# What a nanobody needs to hold protein-glutamate methylesterase

The target is a protein-glutamate methylesterase from Cyanobacteriota: MTDAASSIAPPTLPFDVVTIVTSAGGIKALGELLPQLPADFAAALIVVMHLDPNTASLLPQILNRMTALAVKDAESGEAIKAHTIYTAPPDYHLLVTGDRRLHLTQTKKVNFTRPAADCTLTSVAERFGERAIAVVLTGYGHDGALGVRAIKQHGGRVIVEDPATAIVASMPQAAIDTGAVDWILPIDQIPPTLVKLVQQNGE

The starting nanobody, numbered sequentially along its chain: QVQLQESGGGLVQPGGSLRLSCAASGSIFDFNLMGWYRQAPGKQREPVAISISEDLTFYAEPVKGRFTISRDNAQNKVYLQMNSLKPEDTAVYYCWLYDNKYRESSWGQGTQVTVSS

Backbone model:
């Protein structure tokens, strides 16, 4: 006899985590993106942003003013929860471990930075596979390019801010040059695309 | 590259008001945050009020409802209106600017605010 409880439970949504990586201009870009995400956004978010240490210590408070989602610095050992945005504390790499918990390290800088998008994206790709979305926004340099290849190799999806309209085109362009990008979008089109992807079983 | 100069500090009675001003000069770009930190004797510097964008501000919990930050982009100035001052507000107040494009913080020299009980 078919169990009526299976018709009560919502279907498994296709994505668990959205990892947003950015640097120069990233606070402004997130100020345009985050207000458009609904309070019931069905995935967790991880934000990797290259900042000086003083600004990095305020990042959760700054982002919390932009969104109805909970925003906090990650703590080692905590489980990733939907409706929550996680940031790295100053001068830490933010990784996902094999049990899908957050982990902070101070191992060597990657791409001259800590946190580094490549470290975080690679760990997310390995742990979440096809249930991960990477988003690359404005920034200098090429951090995130190897990471988005890892996301794509593990079946995840990759969105990049359109370099033609990004505040700083370098990070978006480096990601595009990998050939691993699914969508190139101006900033105002990224939130509706994320909502459709993350909650598309009802869309 | 950016120089910040505060003014408006001083000695005030509890319940009184002060208005701090900060003028920014140098290469000031569109993508910046401006605001105020404070440091009491023996304490770490802590944020007080931050202008994130036109419509978005951050206030530390102890100052919510009493302090108001405002910004004059044409003159590159930021202001902190401090009302209902308490002895606990005694500190050196520092203007802060963060250039999001170049990822650089700039700090003023600080202005003393003393609320005598």
């Amino acid at each position: 006899m078919t169990d009526a409880a299976s018709s009560i439970a919502p279907p498994t949504l296709p994505f668990d985590v959205v990892t947003i990586v950015t640097s120069a201009g990233g606070i402004k870009a997130l100020g345009e993106l985050l207000p458009q995400l609904p309070a019931d956004f069905a995935a967790a978010l991880i934000v990797v942003m290259h900042l000086d240490p003083n600004t990095a210590s305020l990042l959760p408070q700054i982002l919390n003013r932009m969104t109805a989602l909970a925003v906090k610095d990650a703590e080692s050992g905590e489980a990733i929860k939907a409706h929550t945005i996680y940031t790295a504390p100053p001068d830490y790499h933010l990784l996902v471990t094999g049990d899908r918990r957050l982990h902070l390290t101070q191992t060597k800088k990657v791409n001259f930075t800590r946190p580094a998008a490549d470290c975080t994206l690679t760990s997310v790709a390995e742990r979440f596979g096809e249930r991960a979305i990477a988003v690359v926004l404005t920034g200098y340099g090429h951090d995130g390019a190897l990471g988005v290849r890892a996301i794509k190799q593990h079946g995840g999806r990759v969105i990049v801010e359109d370099p033609a309209t990004a505040i700083v085109a370098s990070m978006p362009q480096a990601a595009i040059d990998t050939g691993a990008v699914d969508w190139i979008l101006p900033i105002d089109q990224i939130p509706p695309t994320l909502v459709k992807l993350v909650q598309q079983n009802g869309e | 590259q950016v120089q910040l100069q505060e003014s408006g500090g001083g000695l005030v009675q509890p319940g009184g008001s002060l208005r701090l001003s900060c003028a920014a000069s140098g290469s000031i770009f569109d993508f910046n945050l401006m605001g105020w930190y404070r440091q009491a004797p023996g304490k770490q510097r802590e944020p007080v009020a931050i202008s994130i964008s036109e419509d978005l501000t951050f206030y530390a919990e102890p100052v919510k409802g009493r302090f108001t930050i405002s910004r004059d982009n044409a003159q590159n100035k930021v202001y902190l209106q401090m009302n209902s001052l308490k002895p606990e507000d005694t500190a050196v107040y520092y203007c802060w600017l963060y250039d999001n494009k170049y990822r650089e913080s700039s700090w003023g020299q600080g202005t003393q605010v003393t609320v005598s009980s």

All structures here are computer models, and every effect on binding is an estimate drawn from them that no experiment has yet tested.

## 1. Ile52→Lys

Binding with Ile52→Lys was predicted to worsen sharply. In the starting design, the first reference, Ile52 sat in CDR2 and packed against the target's Ile62 and Arg65. With lysine there, the model no longer settled on a reliable placement for the binder. A likely reason is charge: lysine brings a positive group to a spot shared by a greasy isoleucine and an already positive arginine. The reference stayed as it was.

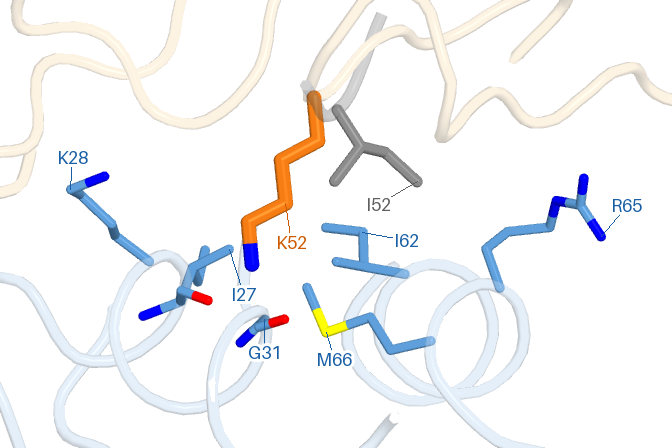
Ile52→Lys, old side chain gray and new one orange, laid onto the earlier pose near the target's Ile27, Lys28, Gly31, Ile62, Arg65 and Met66 in blue. These views use one predicted model apiece and draw its polar contacts as dashes; the discussion ignores those that don't recur across predictions.

## 2. Trp96→Ile

The binder was changed by Trp96→Ile in CDR3. What followed for predicted binding was severe impairment. Trp96 had lain against the target's Leu58, and the isoleucine candidate gave no dependable pose. Isoleucine is also hydrophobic, so greasiness alone was apparently not enough; the lost size and aromatic ring probably mattered. The reference was kept.

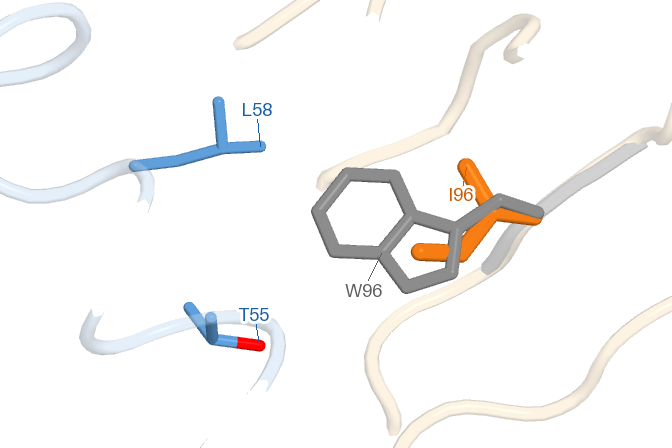
Trp96→Ile, laid onto the earlier pose beside the target's Thr55 and Leu58.

## 3. Phe31→Asp

The modeled interface with the target after Phe31→Asp was plausibly far less stable. Phe31, in CDR1, had packed on the target's Lys28 and Ile167. Aspartate left the model without a trustworthy arrangement. Its negative charge might have been expected to suit Lys28, but that evidently did not make up for the loss of a large hydrophobic ring. The candidate was set aside.

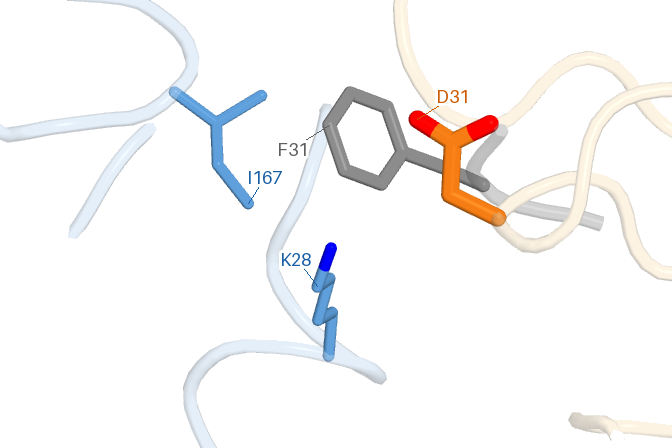
Phe31→Asp, near the target's Lys28 and Ile167.

## 4. Thr57→Pro

According to the structural model, Thr57→Pro increased binding to the target, by a clear margin. Residue 57 lies in CDR2, where its backbone hydrogen-bonded to the target's Arg65. Proline kept that bond, so the threonine side chain was not needed for it. Elsewhere, the binder's Lys101 now packed on the target's Ile167 and Val168. Proline's rigidity may have helped hold the loop, though the contacts do not prove it. This candidate became the reference, and Pro57 was carried forward.

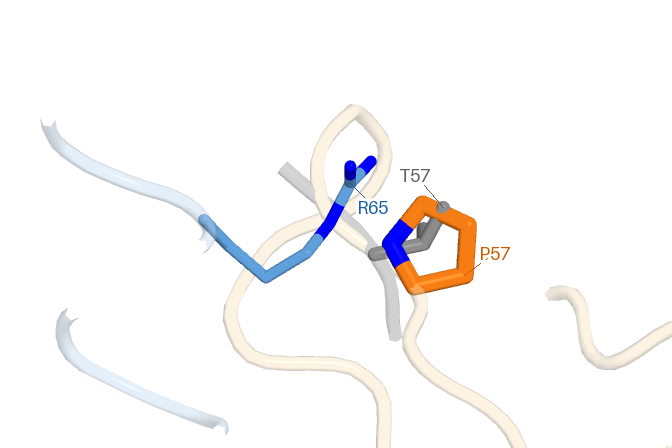
Thr57→Pro, beside the target's Arg65.

## 5. Tyr98→Asn

With Tyr98→Asn introduced, the predicted affinity of the binder for the target held roughly steady. Tyr98, in CDR3, had packed on the target's Ile27, Leu51, Asp52 and Thr55; the smaller asparagine made only slight contact with Asp52 and Thr55. The whole pose shifted. Phe31 gained Gly25 and Ile167 but lost Ile27, Trp96 picked up Asn54, Leu33 lost Ile62, and Ile52 lost Arg65. These gains and losses may have offset one another. With no clear advantage, the reference stayed.

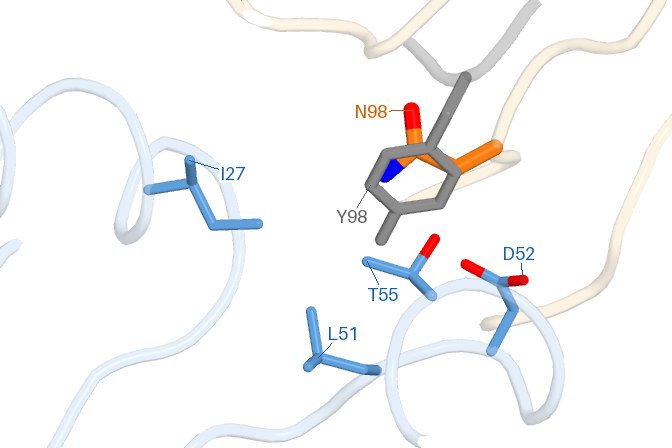
Tyr98→Asn, near the target's Ile27, Leu51, Asp52 and Thr55.

## 6. Tyr98→Gln

Binding with Tyr98→Gln was predicted to worsen greatly. The same tyrosine contacts were at stake, but this time the model found no convincing placement at all. Glutamine is polar and lacks the ring, yet so does asparagine, which had come out level. The contacts do not explain why these two similar side chains parted ways. Tyr98 remained in the reference.

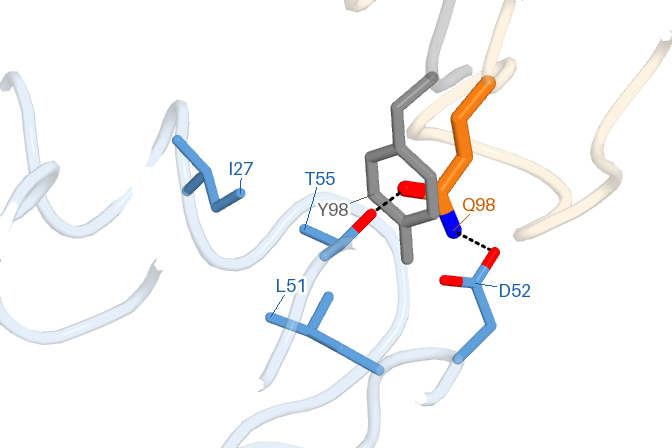
Tyr98→Gln, with the target's Ile27, Leu51, Asp52 and Thr55.

## 7. Asn100→Asp

The binder was changed by Asn100→Asp in CDR3. What followed for predicted binding was a large enhancement. Asn100 had packed on the target's Gly25 and Ile27, shared a backbone-to-backbone hydrogen bond with Gly25, and used its side chain to hydrogen-bond to the backbone of Gly26, Ile27 and Lys28. Aspartate kept all of this except the bond to Gly26, and Phe58 gained contact with Ile62. Since one hydrogen bond was lost, the benefit may lie in the new negative charge, with the target's positive Lys28 close by. Asp100 joined Pro57 in the new reference.

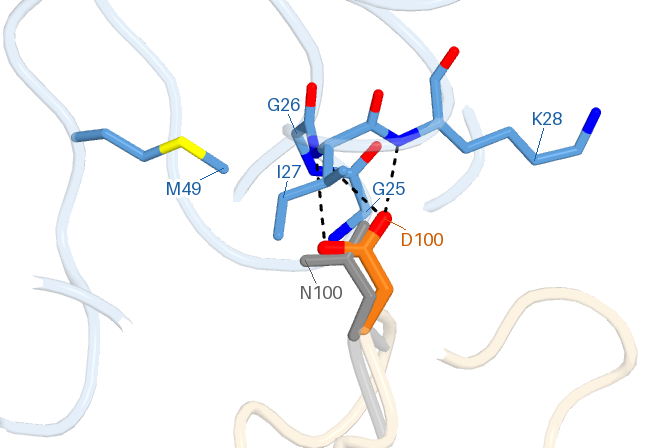
Asn100→Asp, beside the target's Gly25, Gly26, Ile27, Lys28 and Met49.

## 8. Tyr102→Trp

The modeled interface with the target after Tyr102→Trp was plausibly about as stable as before. Tyr102, in CDR3, only grazed the target's Tyr140, and tryptophan did no more. Phe58 lost its contact with Ile62, and Tyr98 its contact with Asp52. A larger aromatic ring probably gains little where there is so little target surface within reach. The reference did not change.

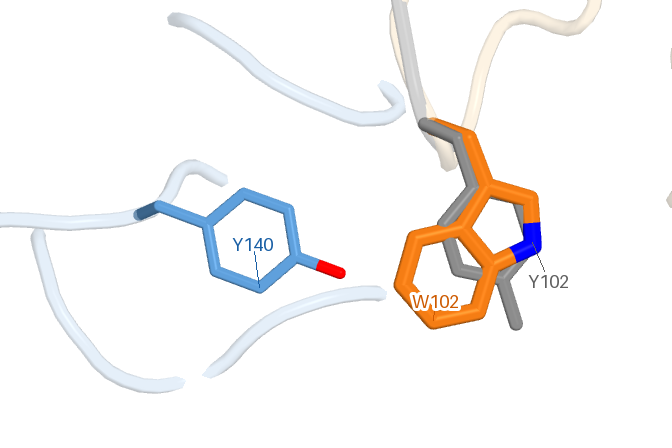
Tyr102→Trp, near the target's Tyr140.

## 9. Phe58→Tyr

According to the structural model, Phe58→Tyr left binding to the target essentially unaffected. Phe58, in CDR2, packed on the target's Leu58, Gln61, Ile62 and Arg65, whereas the tyrosine kept only Gln61. Leu33 also lost Ile62, and Trp96 lost Leu58. The near-tie is surprising given so many lost contacts; the retained aromatic ring may be part of the answer. Phe58 stayed in the reference.

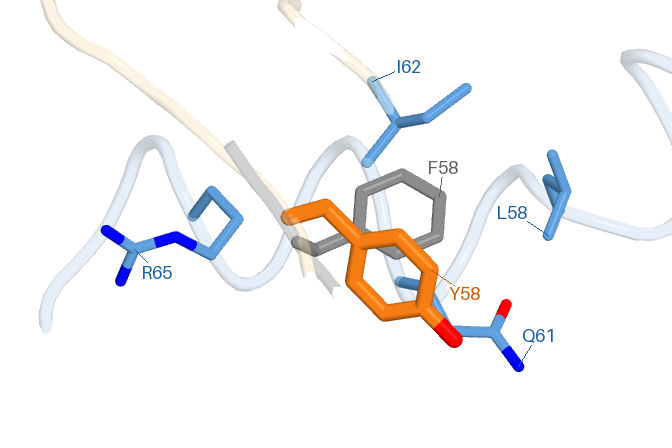
Phe58→Tyr, with the target's Leu58, Gln61, Ile62 and Arg65.

## 10. Leu56→Val

With Leu56→Val introduced, the predicted affinity of the binder for the target fell. Leu56, in CDR2, had only brushed the target's Arg65, and valine actually packed on it more firmly. Yet the neighboring Phe58 lost its contacts with Ile62 and Arg65. The smaller side chain may have supported that aromatic neighbor less well. Leu56 was retained.

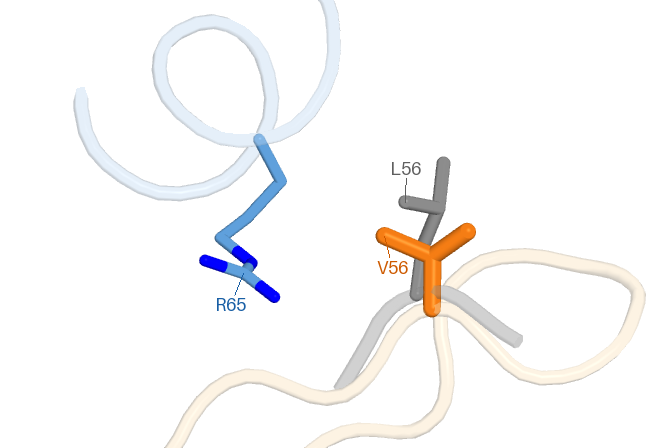
Leu56→Val, beside the target's Arg65.

## 11. Arg103→Ile

Binding with Arg103→Ile was predicted to hold at about the same level. Arg103, in CDR3, packed on the target's Ser23, Ala24 and His50. Isoleucine kept Ser23 and Ala24 and exchanged His50 for Leu51. The backbone of Ser105 gained a hydrogen bond to Asp52, while Tyr98 lost Leu51. The positive charge therefore seems dispensable here, perhaps because a hydrophobic side chain can also cover this patch. The reference kept Arg103.

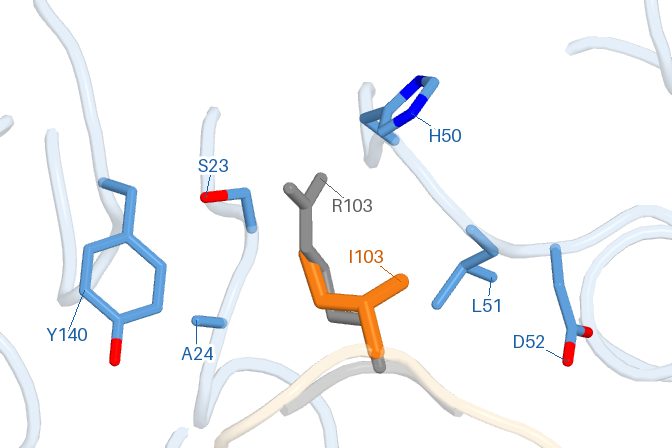
Arg103→Ile, near the target's Ser23, Ala24, His50, Leu51, Asp52 and Tyr140.

## 12. Leu33→Glu

The binder was changed by Leu33→Glu in CDR1. What followed for predicted binding was severe impairment. Leu33 had packed on the target's Ile27 and Ile62; glutamate held no lasting contact with the target, and the pose moved. Ile52 gained Ile27 but lost Arg65, Phe31 lost Ile27, and Phe58 lost Gln61. A charged side chain is a poor match for two isoleucines, which probably explains much of the damage. The reference stood.

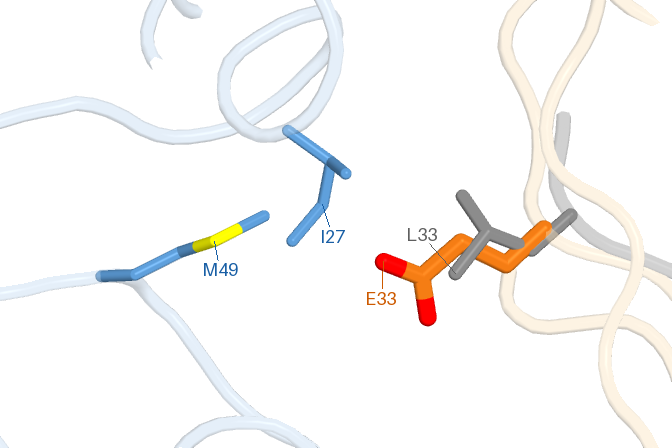
Leu33→Glu, with the old binder laid onto the new pose, near the target's Ile27 and Met49.

## 13. Phe31→His

The modeled interface with the target after Phe31→His was plausibly less stable. In the current reference Phe31 packed on the target's Ile27 and Lys28, and histidine kept only Lys28. Phe29 lost Ile167, Leu33 lost Ile62, and Phe58 lost Leu58. Histidine is aromatic but smaller and more polar, so it probably suits the greasy part of this site less well. The drop was milder than the one predicted earlier for aspartate. Phe31 was kept.

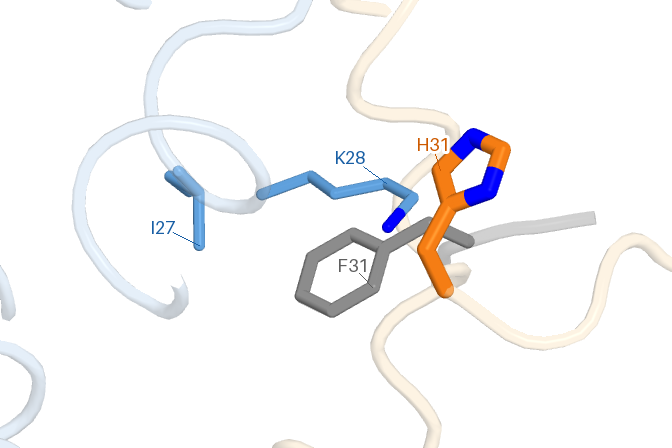
Phe31→His, beside the target's Ile27 and Lys28.

## 14. Tyr98→Val

According to the structural model, Tyr98→Val decreased binding to the target. Valine only touched Thr55 lightly, giving up the tyrosine's packing on Ile27, Leu51 and Asp52, and Phe58 lost Ile62 and Arg65. Lost contact is a plausible cause but not a full one, since asparagine gave up similar packing without a predicted penalty. The reference kept Tyr98.

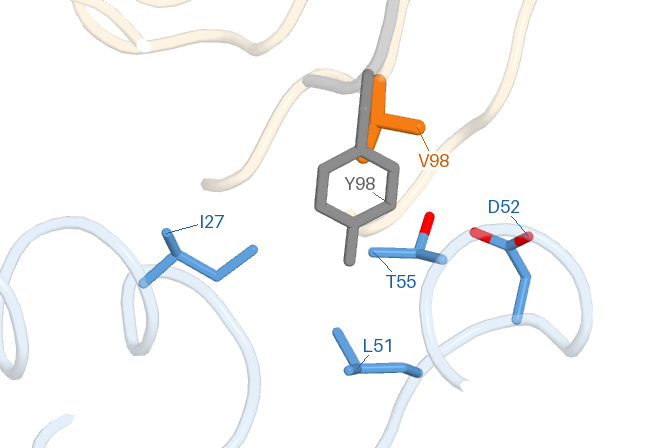
Tyr98→Val, with the target's Ile27, Leu51, Asp52 and Thr55.

## 15. Asn32→Asp

With Asn32→Asp introduced, the predicted affinity of the binder for the target rose clearly. Residue 32, in CDR1, made no lasting contact with the target before or after. The changes lay elsewhere: Phe31 reached Gly31 and Met66, and Tyr37 hydrogen-bonded to Asn54, while Phe29 lost Ile167, Tyr98 lost Asp52, and Arg103 lost Ser23. Any effect of the new negative charge must be indirect, and the contacts do not settle the cause. Asp32 joined Pro57 and Asp100 in the reference.

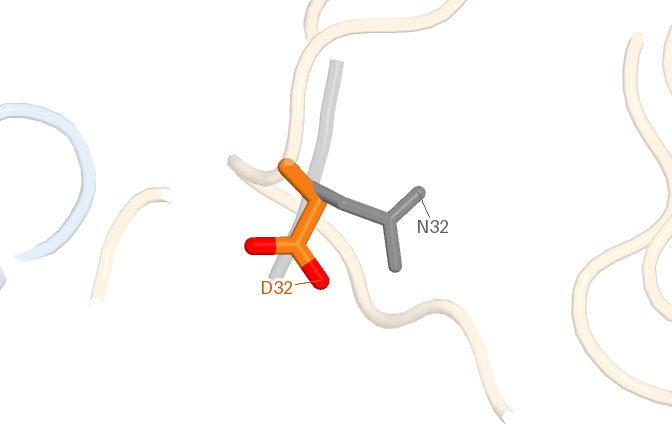
Asn32→Asp, with no target residue close enough to be drawn.

## 16. Asp55→Tyr

Binding with Asp55→Tyr was predicted to worsen. Asp55, in CDR2, had barely met the target's Arg65. Tyrosine did far more, packing on Pro35, Arg65 and Met66 and hydrogen-bonding to the backbone of Gly31. The backbone of Leu56 also gained a hydrogen bond to Arg65, and Ser105 one to Asp52. Against this, Tyr37 lost its hydrogen bond to and packing on Asn54, and Leu56 its packing on Arg65. Losing a negative charge near Arg65 may have contributed, but the added contacts clearly did not pay off. Asp55 stayed.

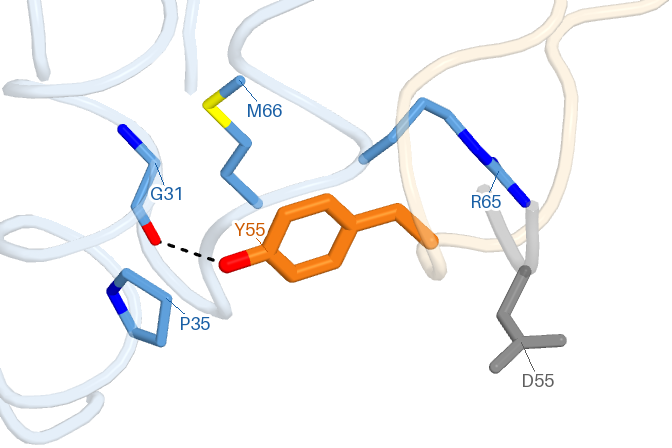
Asp55→Tyr, near the target's Gly31, Pro35, Arg65 and Met66.

## 17. Tyr98→His

The binder was changed by Tyr98→His. What followed for predicted binding was no appreciable net effect. Tyrosine had packed on the target's Ile27, Leu51 and Thr55; histidine kept only Thr55, adding a hydrogen bond to it, and Arg103 regained Ser23. That polar bond may have compensated for the lost packing. The reference was unchanged.

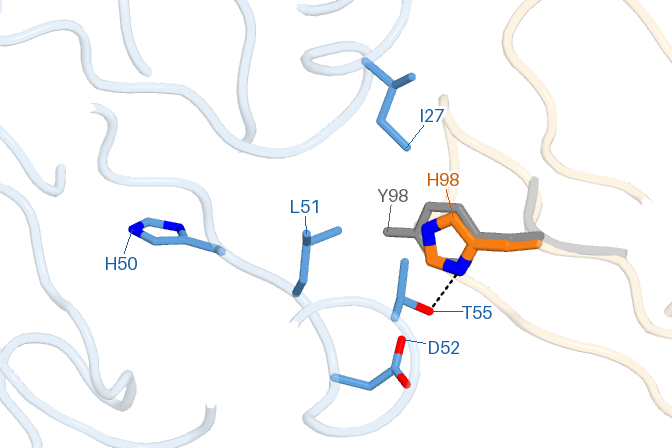
Tyr98→His, beside the target's Ile27, His50, Leu51, Asp52 and Thr55.

## The final design

The best candidate overall carried Asn32→Asp/Thr57→Pro/Asn100→Asp and was predicted to bind far better than the starting design, with a confidently modeled interface: QVQLQESGGGLVQPGGSLRLSCAASGSIFDFDLMGWYRQAPGKQREPVAISISEDLPFYAEPVKGRFTISRDNAQNKVYLQMNSLKPEDTAVYYCWLYDDKYRESSWGQGTQVTVSS

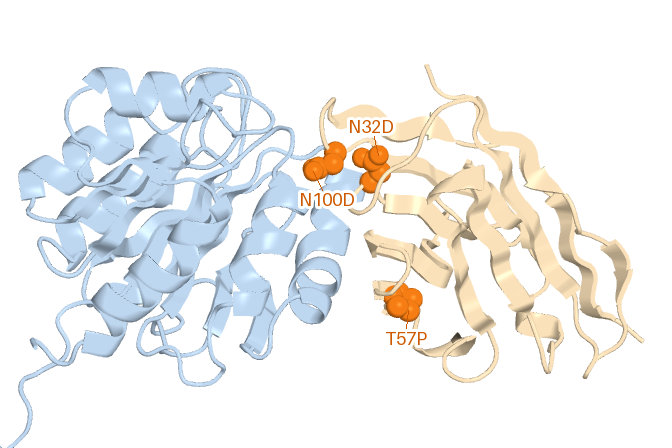
The whole final complex, with the target in pale blue, the binder in pale orange and the side chains that differ from the start as orange spheres.

## What this target wants from a binder

The predictions favor a hydrophobic core on the binder, set against the target's Ile27, Leu58 and Ile62. Positions 31, 33, 52 and 96 carry it, as Phe, Leu, Ile and Trp. The charged replacements tried at 31, 33 and 52 were all heavily penalized, and so was the smaller isoleucine at 96. Position 58 accepted either Phe or Tyr, and 56 favored Leu over Val.

Beside this core, position 100 favored Asp, which reaches the backbone of the target's Gly26–Lys28 loop. Pro57 kept the backbone hydrogen bond to Arg65, and Asp32 helped without touching the target, for reasons that remain unclear. Position 55 favored Asp over a bulky Tyr, despite the tyrosine's extra contacts.

Position 98 is harder to read: Tyr, Asn and His came out level, while Val and especially Gln did not. Positions 102 and 103 tolerated the one change tried at each. The predictions therefore favor keeping the greasy core free of charge, placing negative charge at 100, and not judging a mutation by its contact gains alone.